Minibinder design against a YokE-like PH domain protein

The target was a YokE-like PH domain-containing protein from Acidihalobacter aeolianus, possibly a single domain of it.

Target sequence: MAKQSGDDRFLTRRELKHLPELLLDDEQVISFASGIMDGNSWLIALTDMRIIFINKKFLWGMEFTSINLNQINAITGRTGIVMGAIAIEDGASTRTIKNVLKRCVNPFVQSANQALFALRQPRGA

Its site comprised a helical stretch from Arg13 to Pro20, a strand from Ile30 to Phe32, and neighbouring loops, with both charged and nonpolar side chains.

Starting binder sequence: ELLEIAEIFAKFPEKFRSVMAKFVSAMEEAAEKSGKSKYAEKMKKYFSDGNYEELYKVFKDFLSEQ

Structure prediction before any mutation:
Amino acid sequence: MAKQSGDDRFLTRRELKHLPELLLDDEQVISFASGIMDGNSWLIALTDMRIIFINKKFLWGMEFTSINLNQINAITGRTGIVMGAIAIEDGASTRTIKNVLKRCVNPFVQSANQALFALRQPRGA
Amino acid sequence: ELLEIAEIFAKFPEKFRSVMAKFVSAMEEAAEKSGKSKYAEKMKKYFSDGNYEELYKVFKDFLSEQ
């Protein structure tokens, strides 16, 4: 019987196999989340540079988009009994990923806020 | 599945070290709770040493016993 960690519960091999091809040489993945956005299932990868949204439902190719961390105004999480949501606000819009496993919401949001804080160090400019 | 994910993380350690740390911590906890602390000790040691090939083998062995 296999046991799962919260970080890999909604990952699939297809999305994860191709993710390294999208990353810059120095870019490191910090956290993952999965959920529903605009009626589609998405894998959300937090890196030290950006948040990458990967659409799970295309038959060939891979639809992805990203938001650089320096363009993010706020990242918030909400949790219900079993599931939650993560909202990511940039200057143009708010993207809300719903049906995220409850136990994945806070770790993702905390990691994202830590990455934002590290990027915005006042004296490290 | 889990093993295939761990294999991918081990192939690109510079890009996945942070998420691997969380994965290893969860697997150590699972091994401790299962009374198999020897696996937890190996997982911790191999990850700390950067020996991702041996870490993957320890994951494989532990999961096959579950």

This 66-residue minibinder, the first running best, could not be placed confidently on the target. All structures were computer models, and every effect on binding was predicted from them, not measured. Mutations always refer to the binder.

1. The first candidate changed phenylalanine 16 to serine, serine 18 to aspartate and leucine 63 to alanine, and it ranked lower than the start. Two large nonpolar side chains, in the second and fourth helices, became small ones. Neither design docked reliably, so contacts offered no explanation.

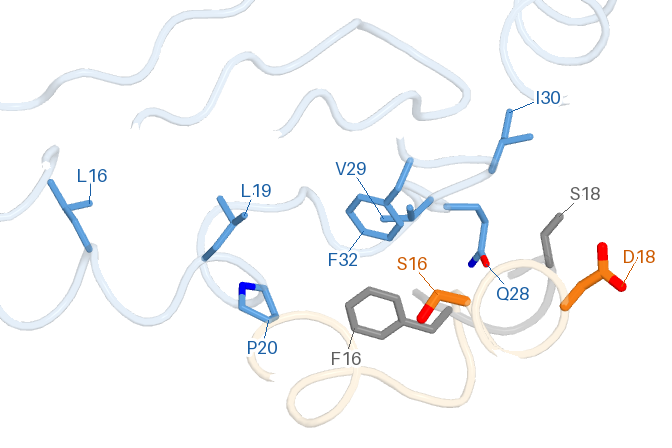
Phenylalanine 16 to serine and serine 18 to aspartate near target Leu16, Pro20 and Gln28, with old side chains gray, new ones orange and target residues blue. In every panel, a dashed line is a polar contact in that particular model; the discussion ignores those that don't recur across predictions.

2. With phenylalanine 12 to valine and lysine 15 to phenylalanine, computed binding went down. The binder lost an aromatic ring from a loop and a positive charge from its second helix, and its placement remained uncertain.

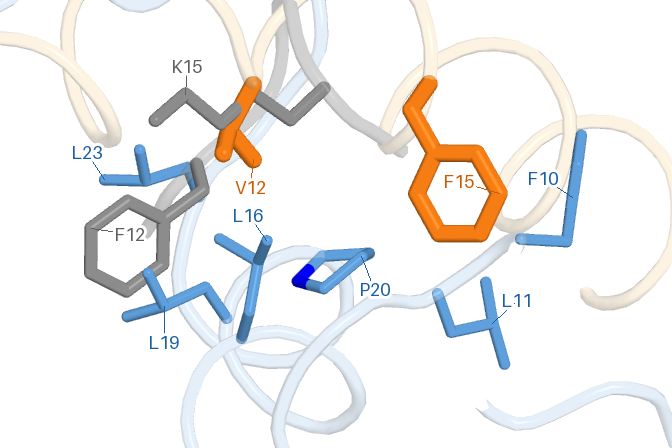
Lysine 15 to phenylalanine and phenylalanine 12 to valine near target Leu16, Pro20 and Leu23, with the old binder laid onto the new pose.

3. Phenylalanine 23 to glutamine left the ranking about the same. Making this second-helix position polar produced no dependable binding mode, and the start remained the running best.

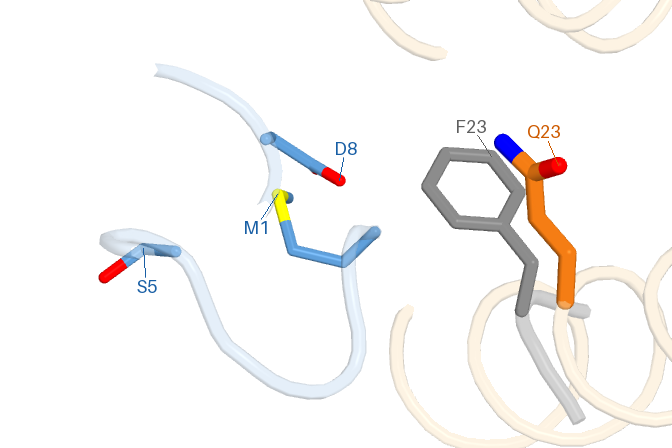
Phenylalanine 23 to glutamine, with target Met1, Ser5 and Asp8.

4. Isoleucine 8 to threonine made little difference to computed binding. The first helix gained a smaller, more polar side chain, but without a settled pose this said little about the position.

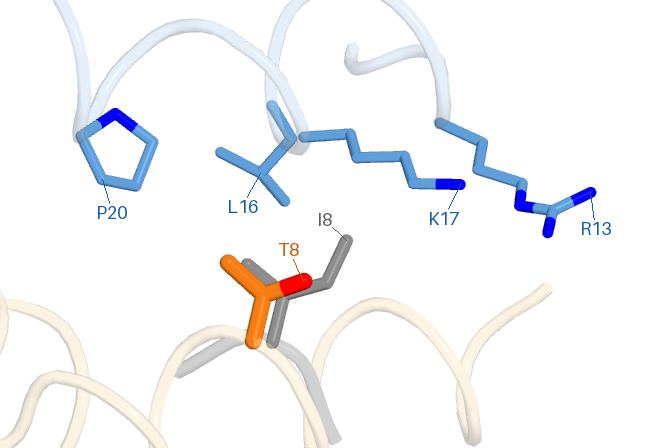
Isoleucine 8 to threonine, with target Arg13, Leu16, Lys17 and Pro20.

5. The candidate carrying phenylalanine 12 to isoleucine ranked lower. There were still no trustworthy contacts, but this result and candidate 2 suggested that a branched aliphatic side chain was a poor substitute for the loop's ring.

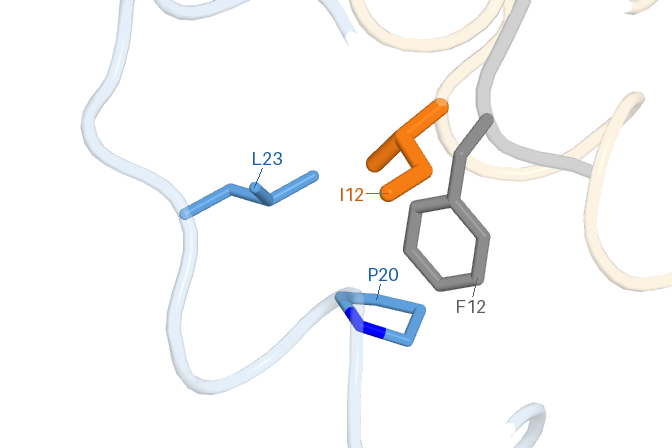
Phenylalanine 12 to isoleucine, with target Pro20 and Leu23.

6. Computed binding went up with phenylalanine 9 to tyrosine, which became the running best. The binder now had a credible pose, although Tyr9, in its first helix, only grazed target Phe32. So faint a contact did not explain why adding a hydroxyl helped.

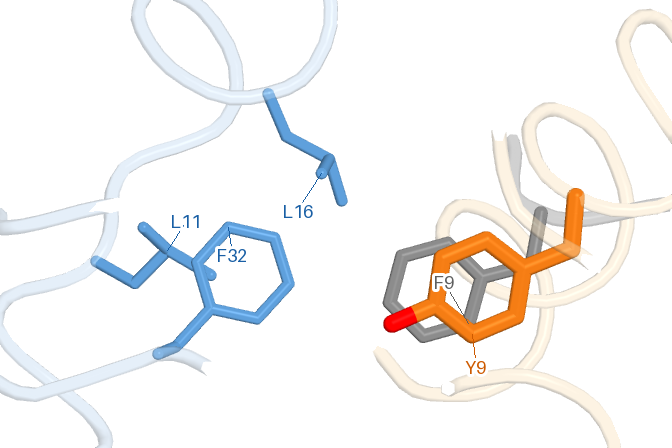
Phenylalanine 9 to tyrosine, with target Leu11, Leu16 and Phe32.

7. Glutamate 14 to tyrosine and arginine 17 to asparagine together ranked level with the running best and were not kept. Binder Glu14 had brushed target Glu27 and Gln28, whereas the tyrosine lay against Asp26 and Gln28 and made a backbone hydrogen bond to the latter. Binder Ser18 lost its own backbone bond to that glutamine, and Asn17 lacked the arginine's light touch on it. The gains and losses may have cancelled.

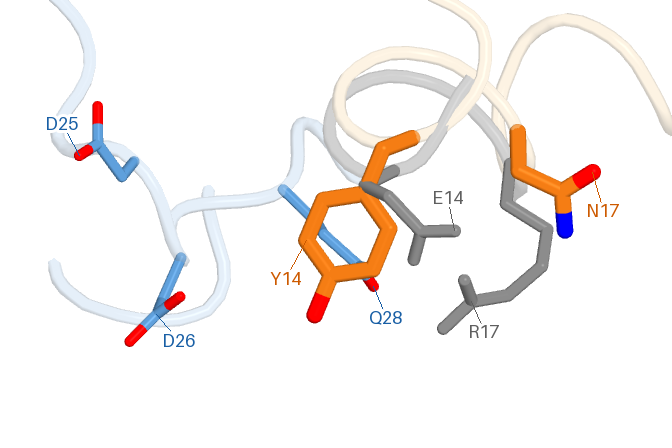
Glutamate 14 to tyrosine and arginine 17 to asparagine, with target Asp25, Asp26 and Gln28.

8. A candidate combining glutamate 1 to serine, alanine 26 to glutamate and aspartate 61 to glutamate ranked higher, and all three mutations were carried forward. Binder positions 1 and 61 stayed clear of the target. In the second helix, Glu26 reached where alanine had not, resting on target Ser5 and forming a salt bridge with Arg9, though close to the like charge of Asp7. That bridge may have contributed, but no mutation was tested alone.

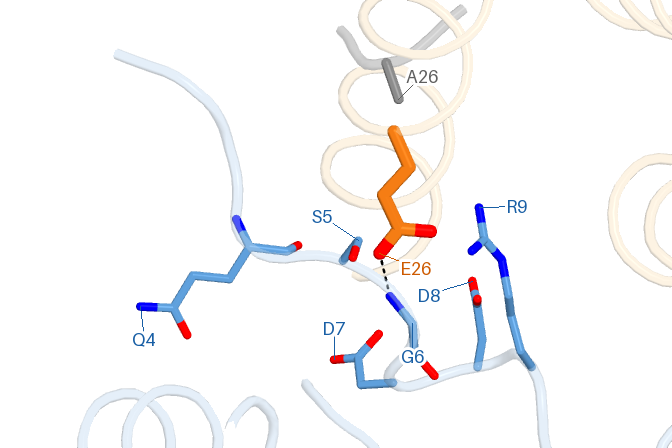
Alanine 26 to glutamate, with target Ser5, Asp7 and Arg9.

9. Lysine 15 to tyrosine, arginine 17 to leucine and alanine 21 to tryptophan sent computed binding sharply down. The model no longer settled on a pose. Binder Lys15 had hydrogen-bonded to the backbone of target Pro20, packed against Leu23 and paired backbone to backbone with Val29. Binder Arg17 had only skimmed target Gln28, and Ala21 had no lasting contact. Losing the lysine's flexible hydrogen-bond donor was therefore the likeliest cause, consistent with candidate 2, though unproven.

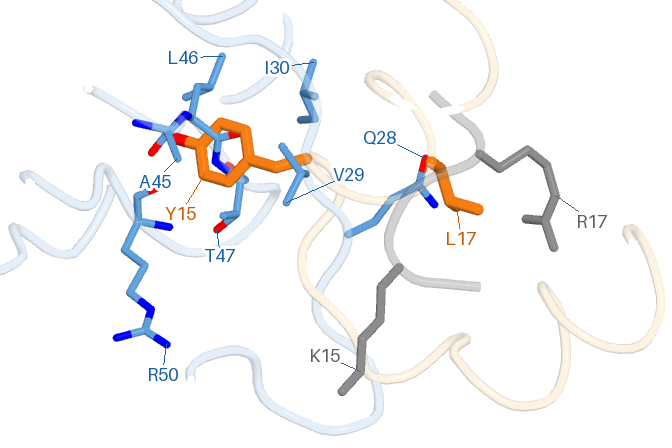
Lysine 15 to tyrosine and arginine 17 to leucine near target Gln28, Val29 and Ile30, with the variant laid onto the earlier design's pose.

10. The candidate with isoleucine 5 to tyrosine, serine 18 to asparagine and glutamate 26 to serine ranked much lower. Binder Ile5 had packed against target Arg9 and Leu16, while the tyrosine lay against Asp8, Leu11 and Leu16 and hydrogen-bonded to the backbones of Asp8 and Leu11. Binder Asn18 met target Ile30 instead of bonding to Gln28, and Ser26 touched Met1 instead of bridging to Arg9. Binder Val19 also came off target Ile30. The new hydrogen bonds apparently could not offset these losses.

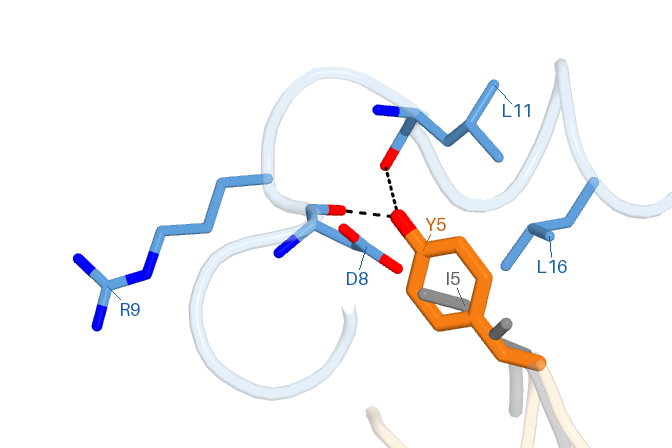
Isoleucine 5 to tyrosine, with target Asp8, Arg9, Leu11 and Leu16.

11. Serine 18 to proline raised computed binding and gave a new running best. The serine had touched target Gln28 and bonded to it through the backbone. Proline, which has no backbone NH to donate, packed against both Gln28 and Val29, while binder Glu14 took over the bond to Gln28. Its compact ring probably suited this surface and may have stiffened the early part of the second helix. Binder Glu26 lost its salt bridge to target Arg9, which was evidently dispensable here.

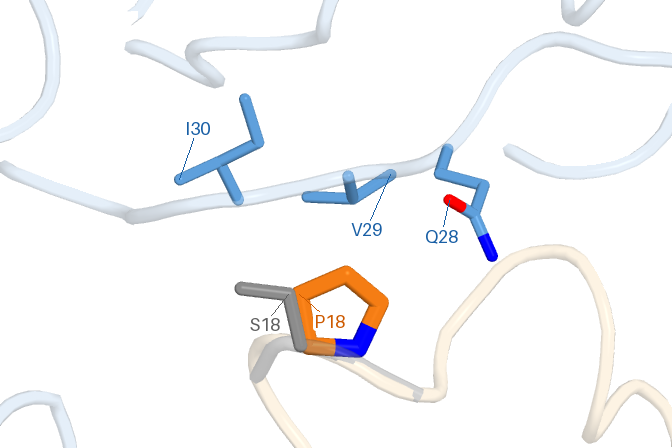
Serine 18 to proline, with target Gln28, Val29 and Ile30.

12. When tyrosine 9 to phenylalanine restored the original residue, computed binding fell steeply. Yet the phenylalanine packed against target Leu16 and Phe32, where the tyrosine had scarcely met Phe32. Contacts again did not explain the preference, but the hydroxyl had now been favored in two different backgrounds.

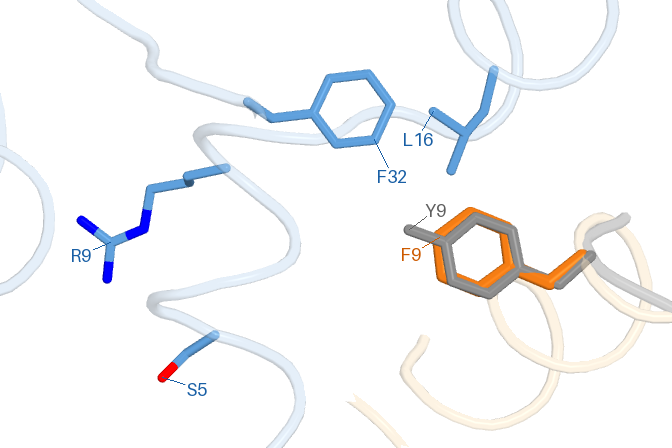
Tyrosine 9 to phenylalanine, with target Leu16 and Phe32.

13. Tyrosine 9 to tryptophan, paired with phenylalanine 12 to isoleucine, ranked far lower. The binder's placement became unreliable. Both its Tyr9 hydroxyl and its Phe12 ring, which had rested on target Pro20, were gone. Aromatic rings pack well against proline, which could explain the poor showing of valine and isoleucine at binder position 12, but either mutation might have caused this drop.

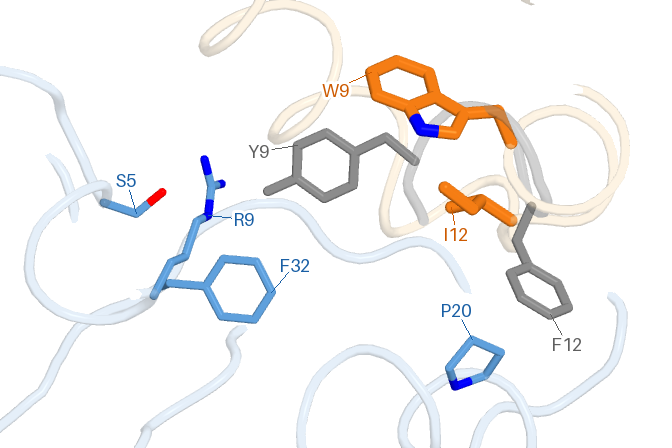
Tyrosine 9 to tryptophan and phenylalanine 12 to isoleucine near target Pro20 and Phe32, with the variant laid onto the earlier design's pose.

14. Computed binding held about steady with glutamate 26 to glutamine, which was not retained. The glutamate by now made only glancing contact with target Gln4, whereas the neutral amide hydrogen-bonded to Asp7. This position seemed peripheral, with no need for a charge.

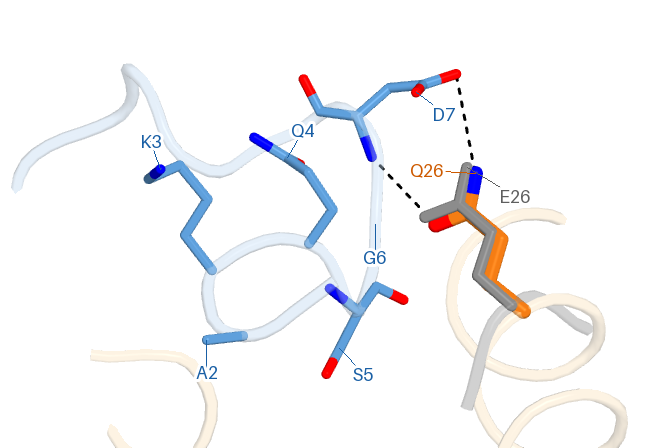
Glutamate 26 to glutamine, with target Gln4 and Asp7.

15. Glutamate 4 to aspartate, isoleucine 8 to histidine and glutamate 14 to tyrosine lowered the ranking. Binder Asp4 turned a marginal contact with target Arg13 into a salt bridge, and Tyr14 kept the backbone bond to Gln28 while packing against it and Asp26. Binder Leu2 and Lys15 gained contacts with target Arg9 and Asp25, respectively. Histidine, like isoleucine, lay on target Leu16, but binder Ile5 lost its hold there. Poorer nonpolar coverage of that leucine may have outweighed the additions.

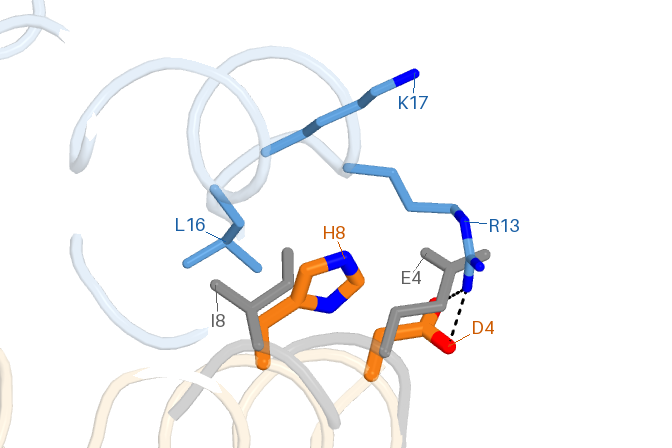
Isoleucine 8 to histidine and glutamate 4 to aspartate, with target Arg13, Leu16 and Lys17.

16. On its own, isoleucine 8 to asparagine drove computed binding far down. Packing against target Leu16 gave way to a hydrogen bond with its backbone. Binder Glu4 and Phe16 picked up target Leu16 and Leu23, respectively, but binder Lys15 moved its hydrogen bond from the backbone of target Pro20 to that of Leu24, and binder Pro18 left target Val29. Position 8 appeared to need nonpolar bulk once the binder was docked, as threonine had been tolerated only before a pose emerged.

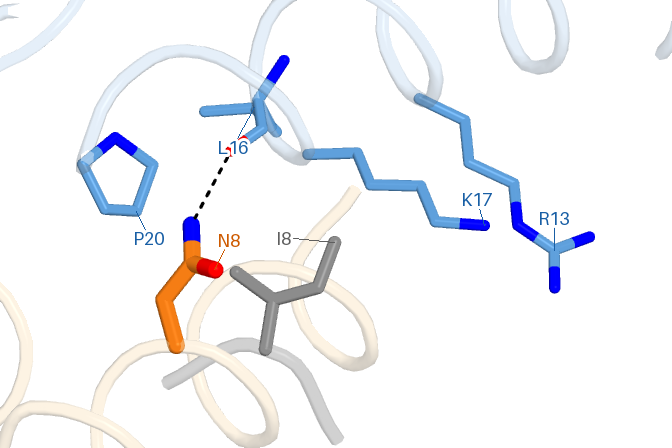
Isoleucine 8 to asparagine, with target Arg13, Leu16, Lys17 and Pro20.

17. With tyrosine 9 to methionine and lysine 22 to glutamine, the candidate ranked much lower. Neither new side chain kept steady contact with the target. Binder Tyr9's touch on target Phe32 disappeared, as did the hydrogen bond from binder Lys22 to the backbone of target Ile30. The binder shifted, lifting its Pro18 off target Val29. The outcome fitted the preference for Tyr9, although the lysine may also have mattered.

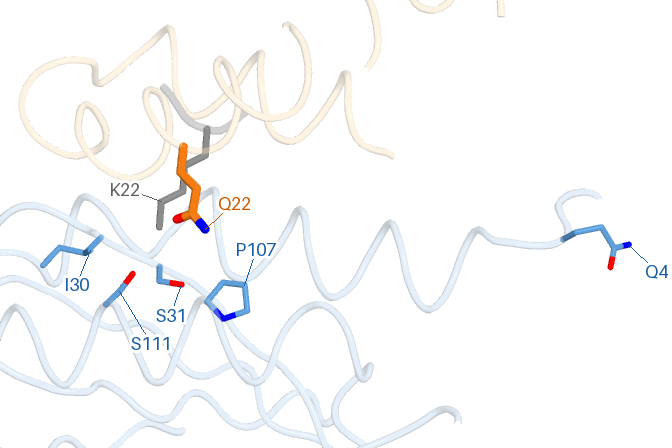
Lysine 22 to glutamine, with target Ile30 and Ser31.

18. Glutamate 14 to lysine and methionine 20 to phenylalanine ranked higher, and both were kept. Binder Lys14 preserved the backbone bond to target Gln28, and position 20 stayed off the target. Binder Ile5 gained packing on target Leu11, binder Lys15 on target Asp25, and binder Phe16 on target Leu16 in place of Leu19. A positive charge plausibly suited the target's acidic Asp25 to Glu27 loop, although Lys14 formed no salt bridge and Phe20 could have helped indirectly.

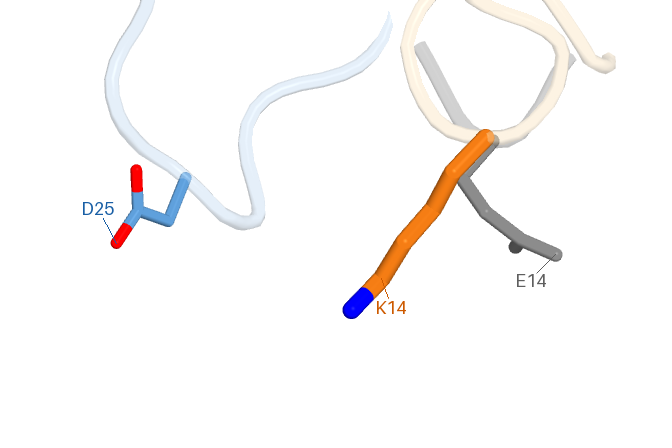
Glutamate 14 to lysine, with target Asp25.

Candidate 18 was the overall best, ranking far above the start with a confidently modelled interface. It carried Ser1, Tyr9, Lys14, Pro18, Phe20, Glu26 and Glu61.

Final binder sequence: SLLEIAEIYAKFPKKFRPVFAKFVSEMEEAAEKSGKSKYAEKMKKYFSDGNYEELYKVFKEFLSEQ

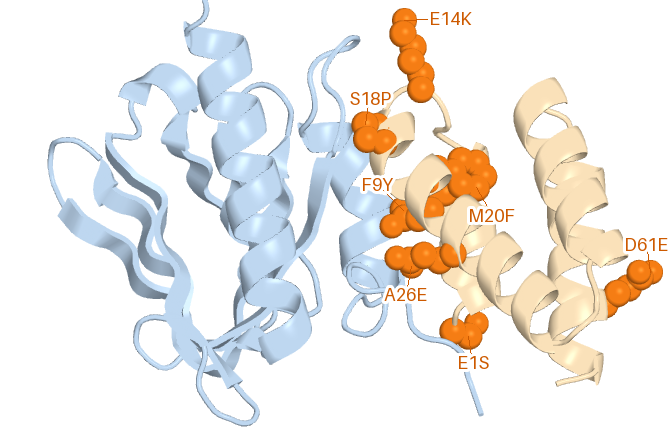
The whole final complex, with the target pale blue, the binder pale orange and side chains that differ from the start as orange spheres.

The predictions favored nonpolar coverage of the target's helix and strand. Binder Ile5, Ile8 and Phe16 converged on target Leu16, and the binder's Phe12 and Phe16 rings covered target Pro20. Binder Pro18 and Val19 packed on target Val29 and Ile30, with Val19 also reaching Phe32. Among polar residues, binder Lys15 hydrogen-bonded to the backbones of target Pro20, Leu23 and Val29, binder Lys14 held target Gln28 through its backbone, and binder Glu4 formed a salt bridge with target Arg13.

The models also favored tyrosine at binder position 9, for reasons the contacts left unclear. They argued against asparagine at 8, branched aliphatic residues at 12 and, on evidence only from combined mutations, aromatics at 15. Added hydrogen bonds or salt bridges did not raise computed binding when packing on target Leu16 or the Val29 and Ile30 patch was lost.